The site on TsaE from Spirochaetia poses a mixed chemical problem. Aromatic and aliphatic side chains lie among histidines, asparagines and charged groups, spread over loops, strands and helices. A binder has to cover the greasy parts while compensating any polar group it takes away from water.

Target sequence: MIEKLSDGPVEETNLSLEDVQNRCTALVEYCLANCSRGAVWLMEGDLGAGKTTFVAAAAHALGIEDVVNSPTFNLHNHYTGLRGELNHFDLYRLGSSAMMELEFSEIWESPGEHFALHAIEWWTNLGTIHSALPFFRITLEIVDERRRNLRVQEIRQFEVHA

Starting minibinder, 75 residues: MSEYEEMLKLVEEVIEEIKEFLKKNPNDKNKKELEEMLEALEKVKKKPKQGFSILNVKYMRALYKEILEEFKKEQ

Here is the predicted structure of the unmutated complex.
């Protein structure tokens, strides 16, 4: 399923929450195998769609034992796991003044030598995002309390427009 | 000074700034948001979570500064 990303977007409907977590693990494995310096995950979905839970599953797949959550006023959390690093951003509250004073985009724009996953919730608040890393647009859609639709698109460009 | 020590110093500075503002302006329209910031900052001071970045404290201060600038313009 995820292994077909090179052929275009992958879409699955009516997934259980466990299925979504398994797909997240598969995407991490894909990135580890195909993206040596890491990837930028553009998280999309309404509030409560499961974006933070998806990122938490990715952290687990990287060997990070910390609890990943998106509490109020957490712009950026950085974790180190056995298989790589996770930079988790939540741009829900992003204001213009904070953007002008903070250079947080440098974190995904200037990738290091080791694998780092940059998961960005509410990324569209940036307008346009730039990186030399491959982008993955990951969309979660609520079907009901226990079911989600998942779409994953690999984007092989140096920028993505919201 | 380590990044962790720098973070804790900044947390204390921002807590003090917000507390002083609220003491002088107890009925400010942003009271609830500022109290939420204080609660978050106090939790960091007591038991910082692994992974918590100094950028979060700088971000909260930037949001507070926006509130302060709006207040000054209304004076």
């Amino acid at each position: 399923m995820i292994e077909k990303l090179s052929d275009g977007p992958v879409e699955e409907t009516n997934l259980s929450l466990e299925d979504v977590q398994n797909r997240c693990t598969a995407l991490v494995e894909y990135c580890l195998a195909n993206c040596s310096r890491g990837a930028v995950w553009l998280m999309e979905g309404d509030l409560g769609a499961g974006k933070t839970t998806f990122v938490a599953a990715a952290a687990h797949a990287l060997g990070i034992e910390d609890v990943v959550n998106s509490p109020t006023f957490n712009l950026h959390n950085h974790y180190t796991g056995l298989r790589g690093e996770l930079n988790h951003f939540d741009l829900y509250r992003l204001g213009s003044s904070a953007m002008m004073e903070l250079e947080f985009s440098e974190i995904w724009e200037s990738p290091g030598e080791h694998f780092a996953l940059h998961a960005i919730e509410w990324w569209t608040n940036l307008g346009t995002i730039h990186s030399a890393l491959p982008f993955f647009r990951i969309t979660l859609e609520i079907v009901d309390e226990r079911r989600r639709n998942l779409r994953v698109q690999e984007i092989r460009q140096f920028e993505v427009h919201a | 000074m380590s990044e962790y020590e720098e973070m804790l110093k900044l947390v204390e500075e921002v807590i003090e700034e917000i507390k002083e503002f609220l003491k002088k302006n107890p009925n400010d329209k942003n009271k609830k948001e500022l109290e939420e910031m204080l609660e978050a900052l106090e939790k960091v001071k007591k038991k910082p979570k692994q992974g918590f970045s100094i950028l979060n404290v700088k971000y909260m201060r930037a949001l507070y500064k926006e509130i302060l600038e709006e207040f000054k313009k209304e004076q």

Nothing here is measured in an experiment; both the structures and the effects on binding are computed predictions.

The starting binder meets the target through helix 2, helix 3 and the loop between them. Each mutant is made from, and compared with, the best design so far, called the incumbent.

## Mutant 1

Predicted consequence of Gln50→Asp/Leu55→Asp/Arg61→Tyr: weakened binding. In the incumbent, loop residue Gln50 rests against target Asp66, while Leu55 on helix 3 meets target His76 and Phe104. Binder Arg61 has no steady partner. The mutant cannot be placed reliably. Plausibly, one new carboxylate repels Asp66 and the other is costly to bury, but their effects are not separated.

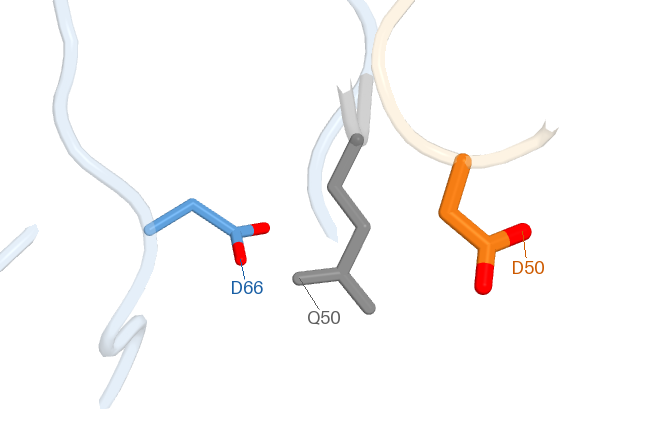
Gln50→Asp overlaid on the earlier pose near target Asp66, with the old side chain gray, the new one orange and the target blue. The close-ups each come from a single predicted structure, whose polar contacts are dashed; a bond that most other predictions lack is treated as absent in the text.

## Mutant 2

The Glu36→Val/Lys58→Tyr/Tyr59→Leu mutant is expected to bind less avidly than the incumbent. Glu36 on helix 2 lies against target Phe73. On helix 3, Lys58 grazes target Leu102, and Tyr59 spans target Phe73, Leu75 and Leu102. Leucine may lack that reach, though the mutant's placement is uncertain and any of the changes could be responsible.

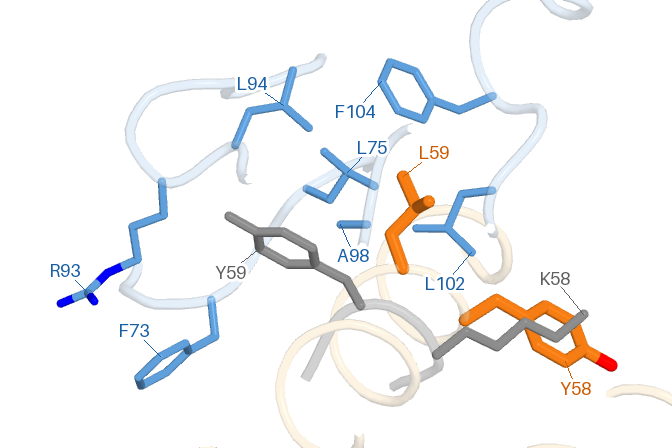
Tyr59→Leu and Lys58→Tyr on the earlier pose, near target Phe73, Leu75 and Leu102.

## Mutant 3

With Phe52→Gln, this binder is predicted to grip the target worse. The original ring, in the binder's loop, leans on target Asn74. Glutamine could in principle hydrogen-bond to that amide, yet no dependable complex emerges. A broad, rigid ring seems to suit this spot better than a flexible polar chain.

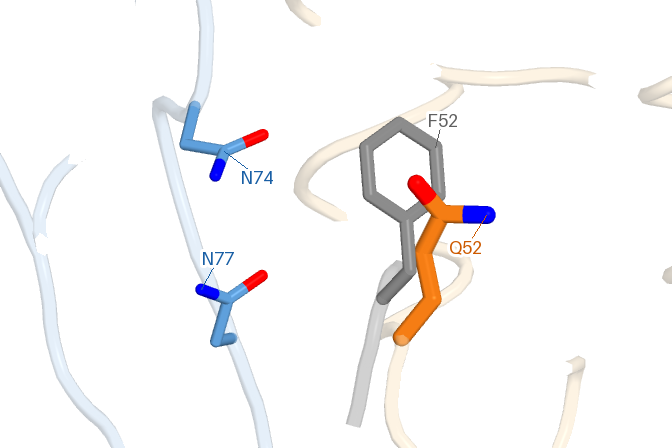
Phe52→Gln on the earlier pose, beside target Asn74 and Asn77.

## Mutant 4

Computed consequence of Glu36→Gln/Leu63→Asp/Glu66→Leu: weakened binding. Binder Glu36 and Leu63 flank target Phe73 from helices 2 and 3, while Glu66 brushes target Ser96, Ser97 and Ala98. The new contacts are unresolved. A charge in place of leucine beside a phenyl ring is the likeliest cause, although it is not tested alone.

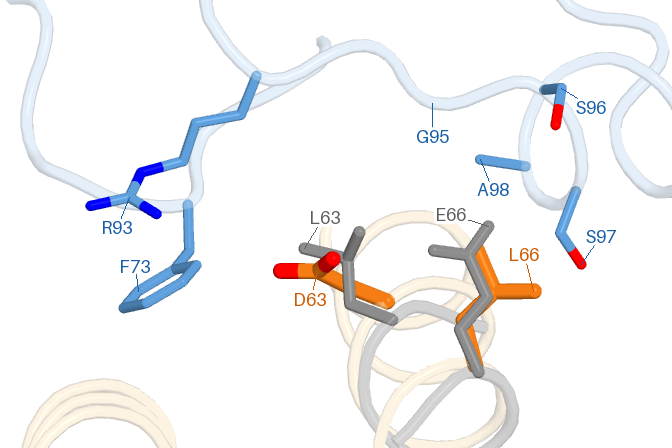
Leu63→Asp and Glu66→Leu on the earlier pose, with target Phe73, Ser97 and Ala98.

## Mutant 5

The Ser53→Asp/Tyr59→Ile/Met60→His mutant should, by prediction, bind less avidly than the incumbent. Loop residue Ser53 hydrogen-bonds to target His76, and helix 3 residues Tyr59 and Met60 both contact target Phe73. The changes alter a polar contact and a hydrophobic cluster together, and without a trustworthy pose the loss cannot be apportioned.

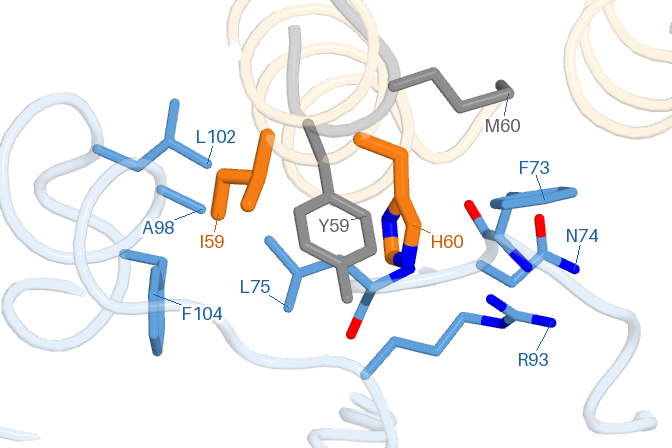
Tyr59→Ile and Met60→His on the earlier pose, around target Phe73 and Leu75.

## Mutant 6

With Glu66→Pro, the modelled grip is worse. Binder Glu66 only skims target Ser96 to Ala98, so there is little direct contact to lose, yet the binding mode becomes uncertain. Proline lacks a backbone amide hydrogen and probably distorts helix 3.

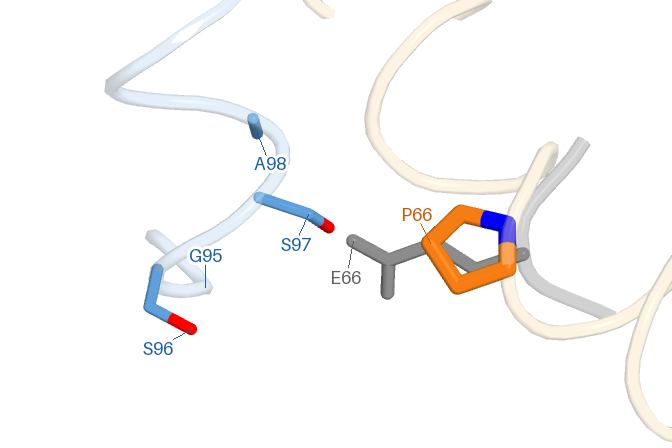
Glu66→Pro beside target Gly95, Ser96, Ser97 and Ala98.

## Mutant 7

Expected consequence of Glu33→Ala: weakened binding. Glu33 on helix 2 makes only glancing contact with target Phe73, and the mutant has no well-defined placement. The contacts do not explain this loss. The starting design remains the incumbent.

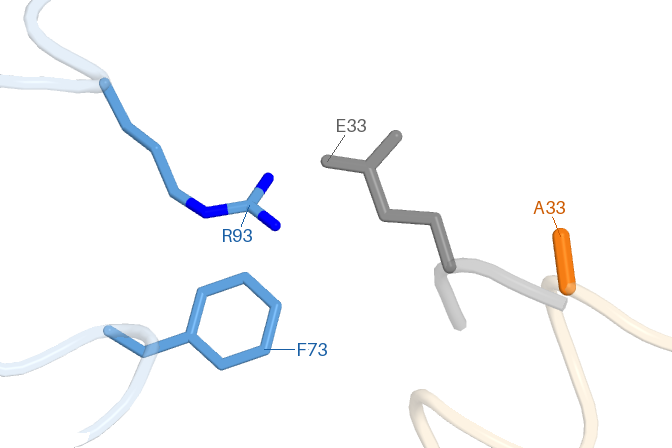
Glu33→Ala on the earlier pose, near target Phe73 and Arg93.

## Mutant 8

The Phe52→Tyr/Ala62→Ile/Lys65→Arg mutant is predicted to bind more avidly than the incumbent. On helix 3, Ala62 reaches only target Ala98, whereas isoleucine also meets Ser97, Glu101 and Leu102, apparently filling spare room along the target helix. Binder Tyr52 lightly touches target Asn74 and Asn77, and position 65 still has no steady partner. Elsewhere, binder Glu33 settles against target Phe73. All three changes carry forward, with the credit undivided.

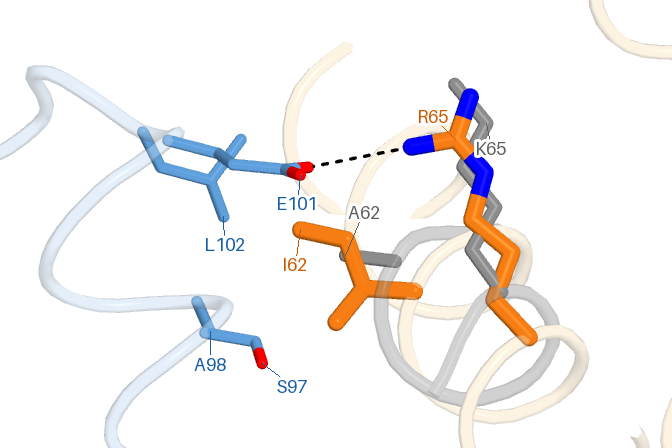
Ala62→Ile and Lys65→Arg with target Ser97, Ala98, Glu101 and Leu102.

## Mutant 9

With Met37→Trp/Ile62→Lys/Arg65→His, the computed grip is far worse. Met37 on helix 2 sits against target Phe73, Ile62 covers the target helix around Ala98, and Arg65 has no lasting contact. No credible pose results. Tryptophan may crowd the ring, and lysine may bring charge into a partly buried space.

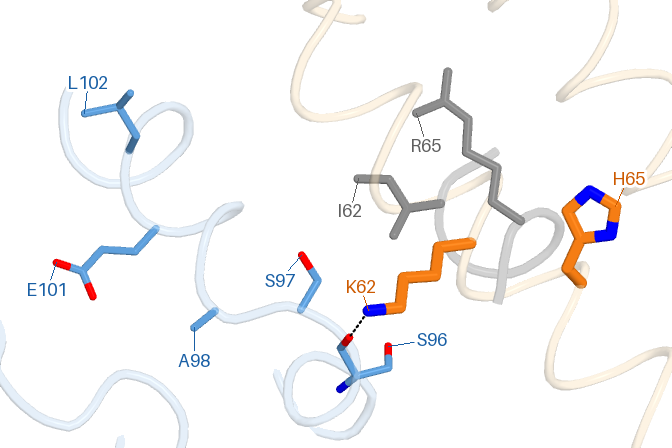
Ile62→Lys and Arg65→His near target Ala98, Glu101 and Leu102.

## Mutant 10

Predicted consequence of Tyr52→Phe/Ile62→Leu/Arg65→Lys: roughly preserved binding. Binder Leu62 keeps target Ala98, Glu101 and Leu102 but loses Ser97, and binder Tyr59 eases off target Phe73. Two of the changes are reversions, so this is simply the starting design with leucine at 62. A larger aliphatic residue there thus appears sufficient for the gain of mutant 8. The incumbent stays.

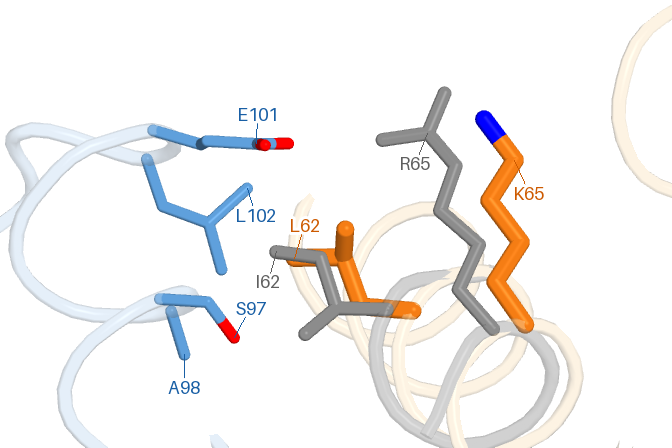
Ile62→Leu and Arg65→Lys with target Ser97, Ala98, Glu101 and Leu102.

## Mutant 11

The Leu55→Ala mutant is expected to bind far less avidly than the incumbent. Leu55, early in helix 3, now rests on target His76 and Leu102. A methyl group probably cannot bridge them, and the shortened mutant finds no convincing fit.

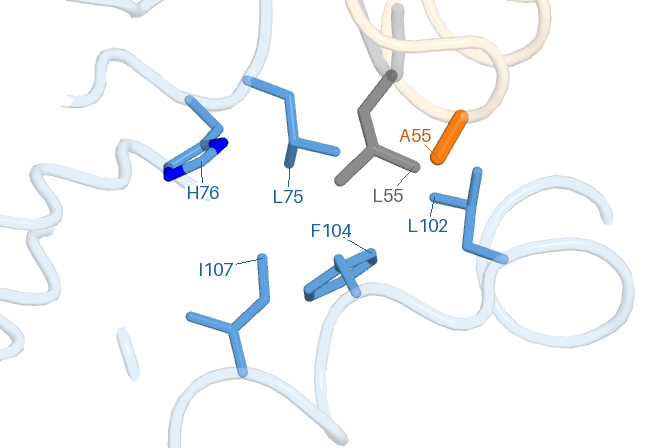
Leu55→Ala among target His76, Leu102, Phe104 and Ile107.

## Mutant 12

With Ile62→Glu, this binder is modelled as gripping far worse. The isoleucine lies against target Ser97, Ala98, Glu101 and Leu102; the glutamate's contacts cannot be assigned. Desolvating a carboxylate near target Glu101 is likely unfavorable, consistent with the preference for isoleucine or leucine here.

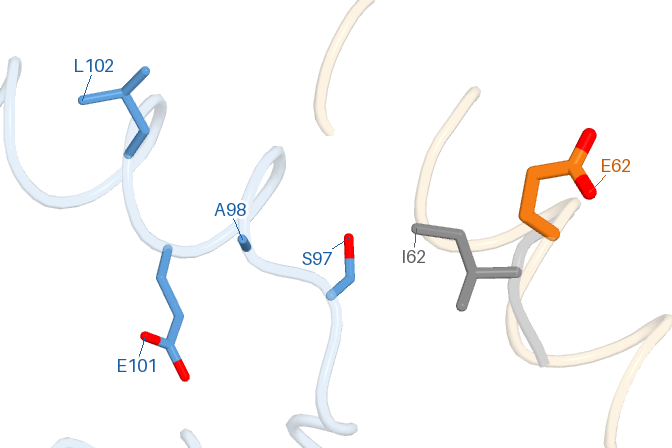
Ile62→Glu facing target Ser97, Ala98, Glu101 and Leu102.

## Mutant 13

Computed consequence of Leu55→Gln: greatly weakened binding. Leucine's fit against target His76 and Leu102 gives way to an uncertain pose. Glutamine offers similar bulk with a polar tip, so, taken with the alanine result, this position seems to need both size and hydrophobicity.

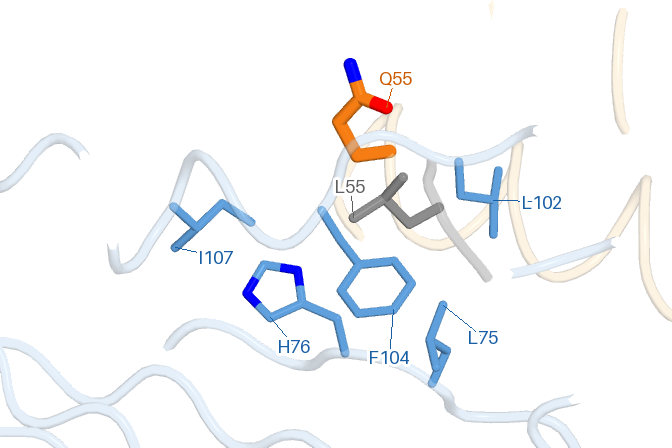
Leu55→Gln on the earlier pose, near target His76, Leu102 and Phe104.

## Mutant 14

The Asn56→His mutant is predicted to bind far less avidly than the incumbent. Asn56 on helix 3 hydrogen-bonds to target Asn74 and Asn77 and to the backbone of target Leu75 and His76. Its compact amide both donates and accepts. A bulkier imidazole presumably cannot match that geometry, and no reliable alternative arrangement appears.

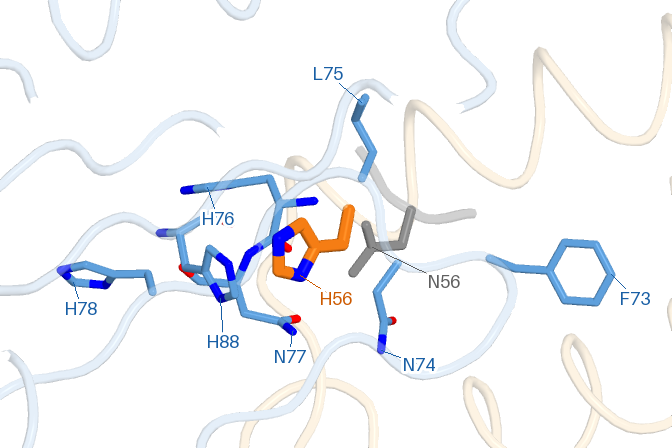
Asn56→His on the earlier pose, along target Asn74, Leu75, His76 and Asn77.

## Mutant 15

With Ala40→Val, this binder is expected to grip the target better. Ala40 on helix 2 just reaches target Phe73, while valine also brushes Ser70 and Thr72. It may complement this target loop more closely, but the contacts are light and binder Tyr59 loses its packing against Phe73, so the explanation is partial. Val40 joins the incumbent.

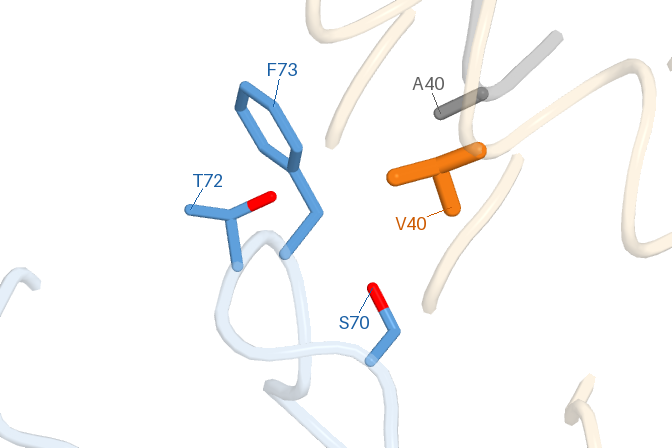
Ala40→Val next to target Ser70, Thr72 and Phe73.

## Mutant 16

Modelled consequence of Met37→Tyr/Tyr52→Pro/Leu63→Gly: greatly weakened binding. Binder Met37 and Leu63 press on target Phe73, and Tyr52 now lies against target Val68. The mutant's orientation is unresolved. Glycine removes packing and may loosen helix 3, proline constrains the loop, and tyrosine may be too bulky; each could contribute.

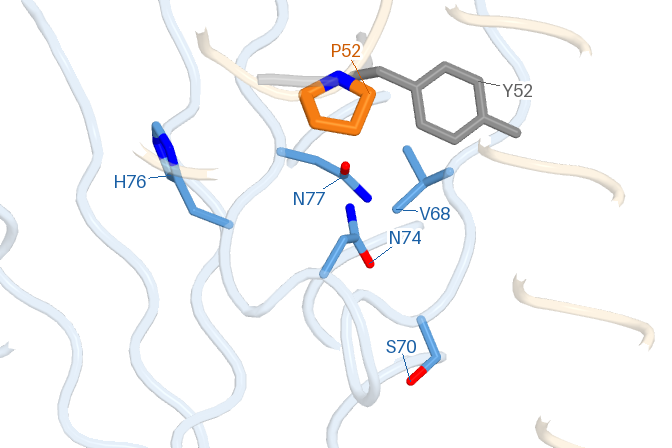
Tyr52→Pro near target Val68, Ser70 and Asn74.

## Mutant 17

The Glu36→Arg/Val40→Leu/Asn56→Arg mutant is computed to bind far less avidly than the incumbent. Binder Glu36 and Val40 only graze the target loop around Thr72 and Phe73, whereas Asn56 bonds to the target backbone. The new pose is doubtful. Given mutant 14, losing the asparagine could suffice, which leaves the other changes unjudged.

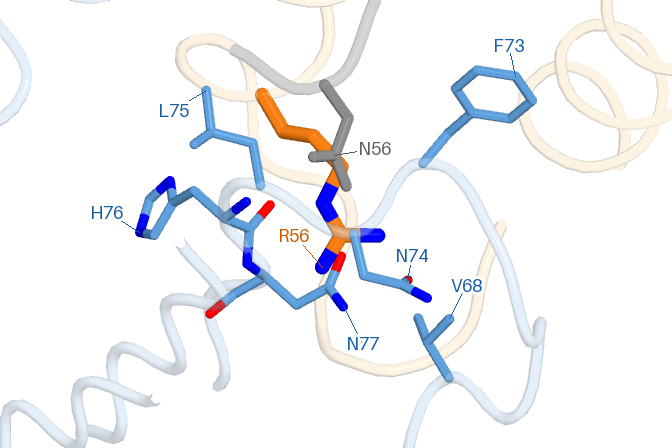
Asn56→Arg on the earlier pose, with target Asn74, Leu75, His76 and Asn77.

## Mutant 18

With Gln50→Ala, the predicted grip is about the same. In the incumbent, this loop glutamine hydrogen-bonds to target Asp66 and the Val67 backbone and lies along target Asp66 to Val68. Alanine merely skirts target Asp66, Val68 and Tyr79. The lost bonds may be worth little more than bonds to water. Gln50 is retained.

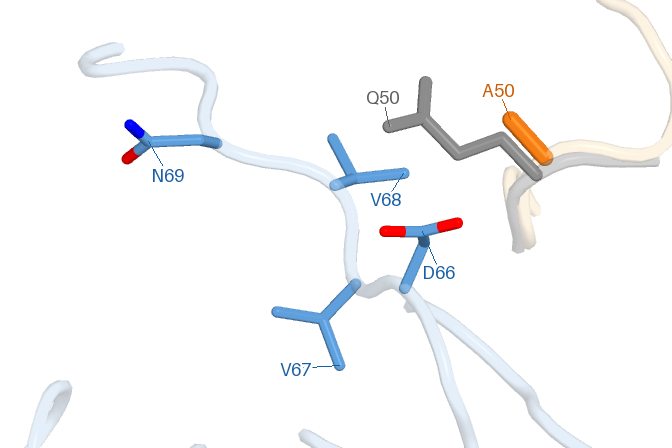
Gln50→Ala alongside target Asp66, Val67, Val68 and Asn69.

## Mutant 19

Predicted consequence of Tyr4→Lys/Glu33→Met/Lys49→Pro: strengthened binding. Met33 on helix 2 sits against target Phe73, which the glutamate only grazes, and Pro49 in the loop meets target Pro71, where lysine has no steady contact. Position 4 on helix 1 stays outside the interface. Binder Val40 also gains Pro71, while Gln50 gains target Tyr79 and a hydrogen bond to the target Glu65 backbone. Added nonpolar contact and a stiffer loop are plausible causes, though no change is isolated. All three are kept.

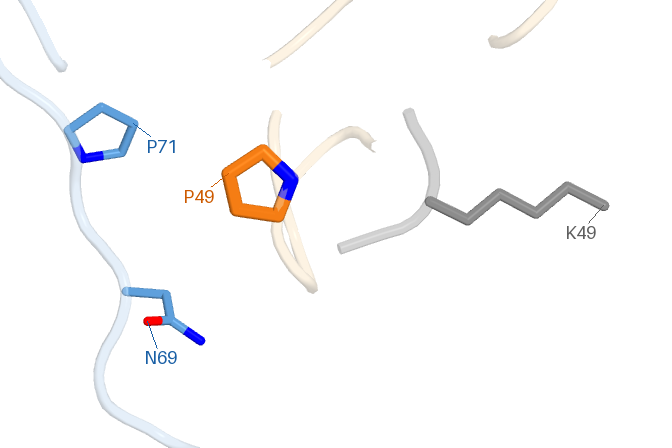
Lys49→Pro near target Asn69 and Pro71, with the old binder overlaid on the new pose.

## The resulting design

Mutant 19 is the best overall and is predicted to bind far better than the start. It carries Tyr4→Lys/Glu33→Met/Ala40→Val/Lys49→Pro/Phe52→Tyr/Ala62→Ile/Lys65→Arg, and its interface is modelled with confidence.

Final sequence: MSEKEEMLKLVEEVIEEIKEFLKKNPNDKNKKMLEEMLEVLEKVKKKPPQGYSILNVKYMRILYREILEEFKKEQ

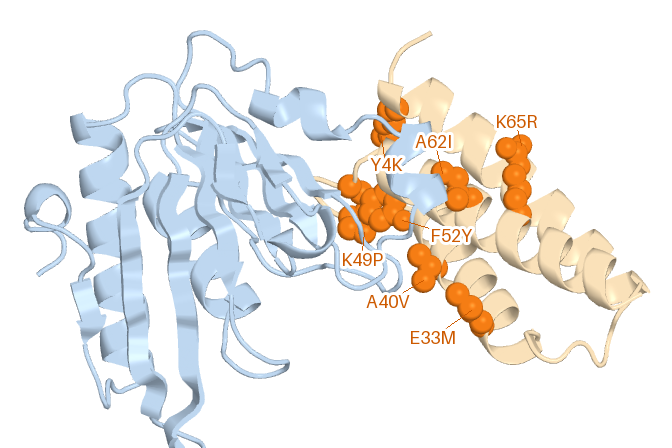
The final complex, with the target pale blue, the binder pale orange and side chains that differ from the start as orange spheres.

## What this target wants

The predictions favor a precise polar center flanked by nonpolar packing. At the center, binder Asn56 offers a small amide to target Asn74 and the backbone of Leu75 and His76. Binder Ser53 bonds to target His76, and binder Gly51 pairs backbone to backbone with target His78, though neither is tested alone.

On one flank, the clearest preferences are leucine at binder position 55 and isoleucine or leucine at 62, both against target Leu102. On the other, binder Met33, Glu36, Met37, Tyr59, Met60 and Leu63 surround target Phe73, an arrangement supported mostly by combined changes. Beside target Pro71, the favored binder has valine at 40, an aromatic ring at 52 and, less certainly, proline at 49. Binder positions 50 and 65 look more tolerant.

The predictions argue against shrinking Leu55 or making it polar, placing charge at 62, enlarging Asn56, exchanging the ring at 52 for glutamine, trimming 33 to alanine, or putting proline into helix 3 at 66.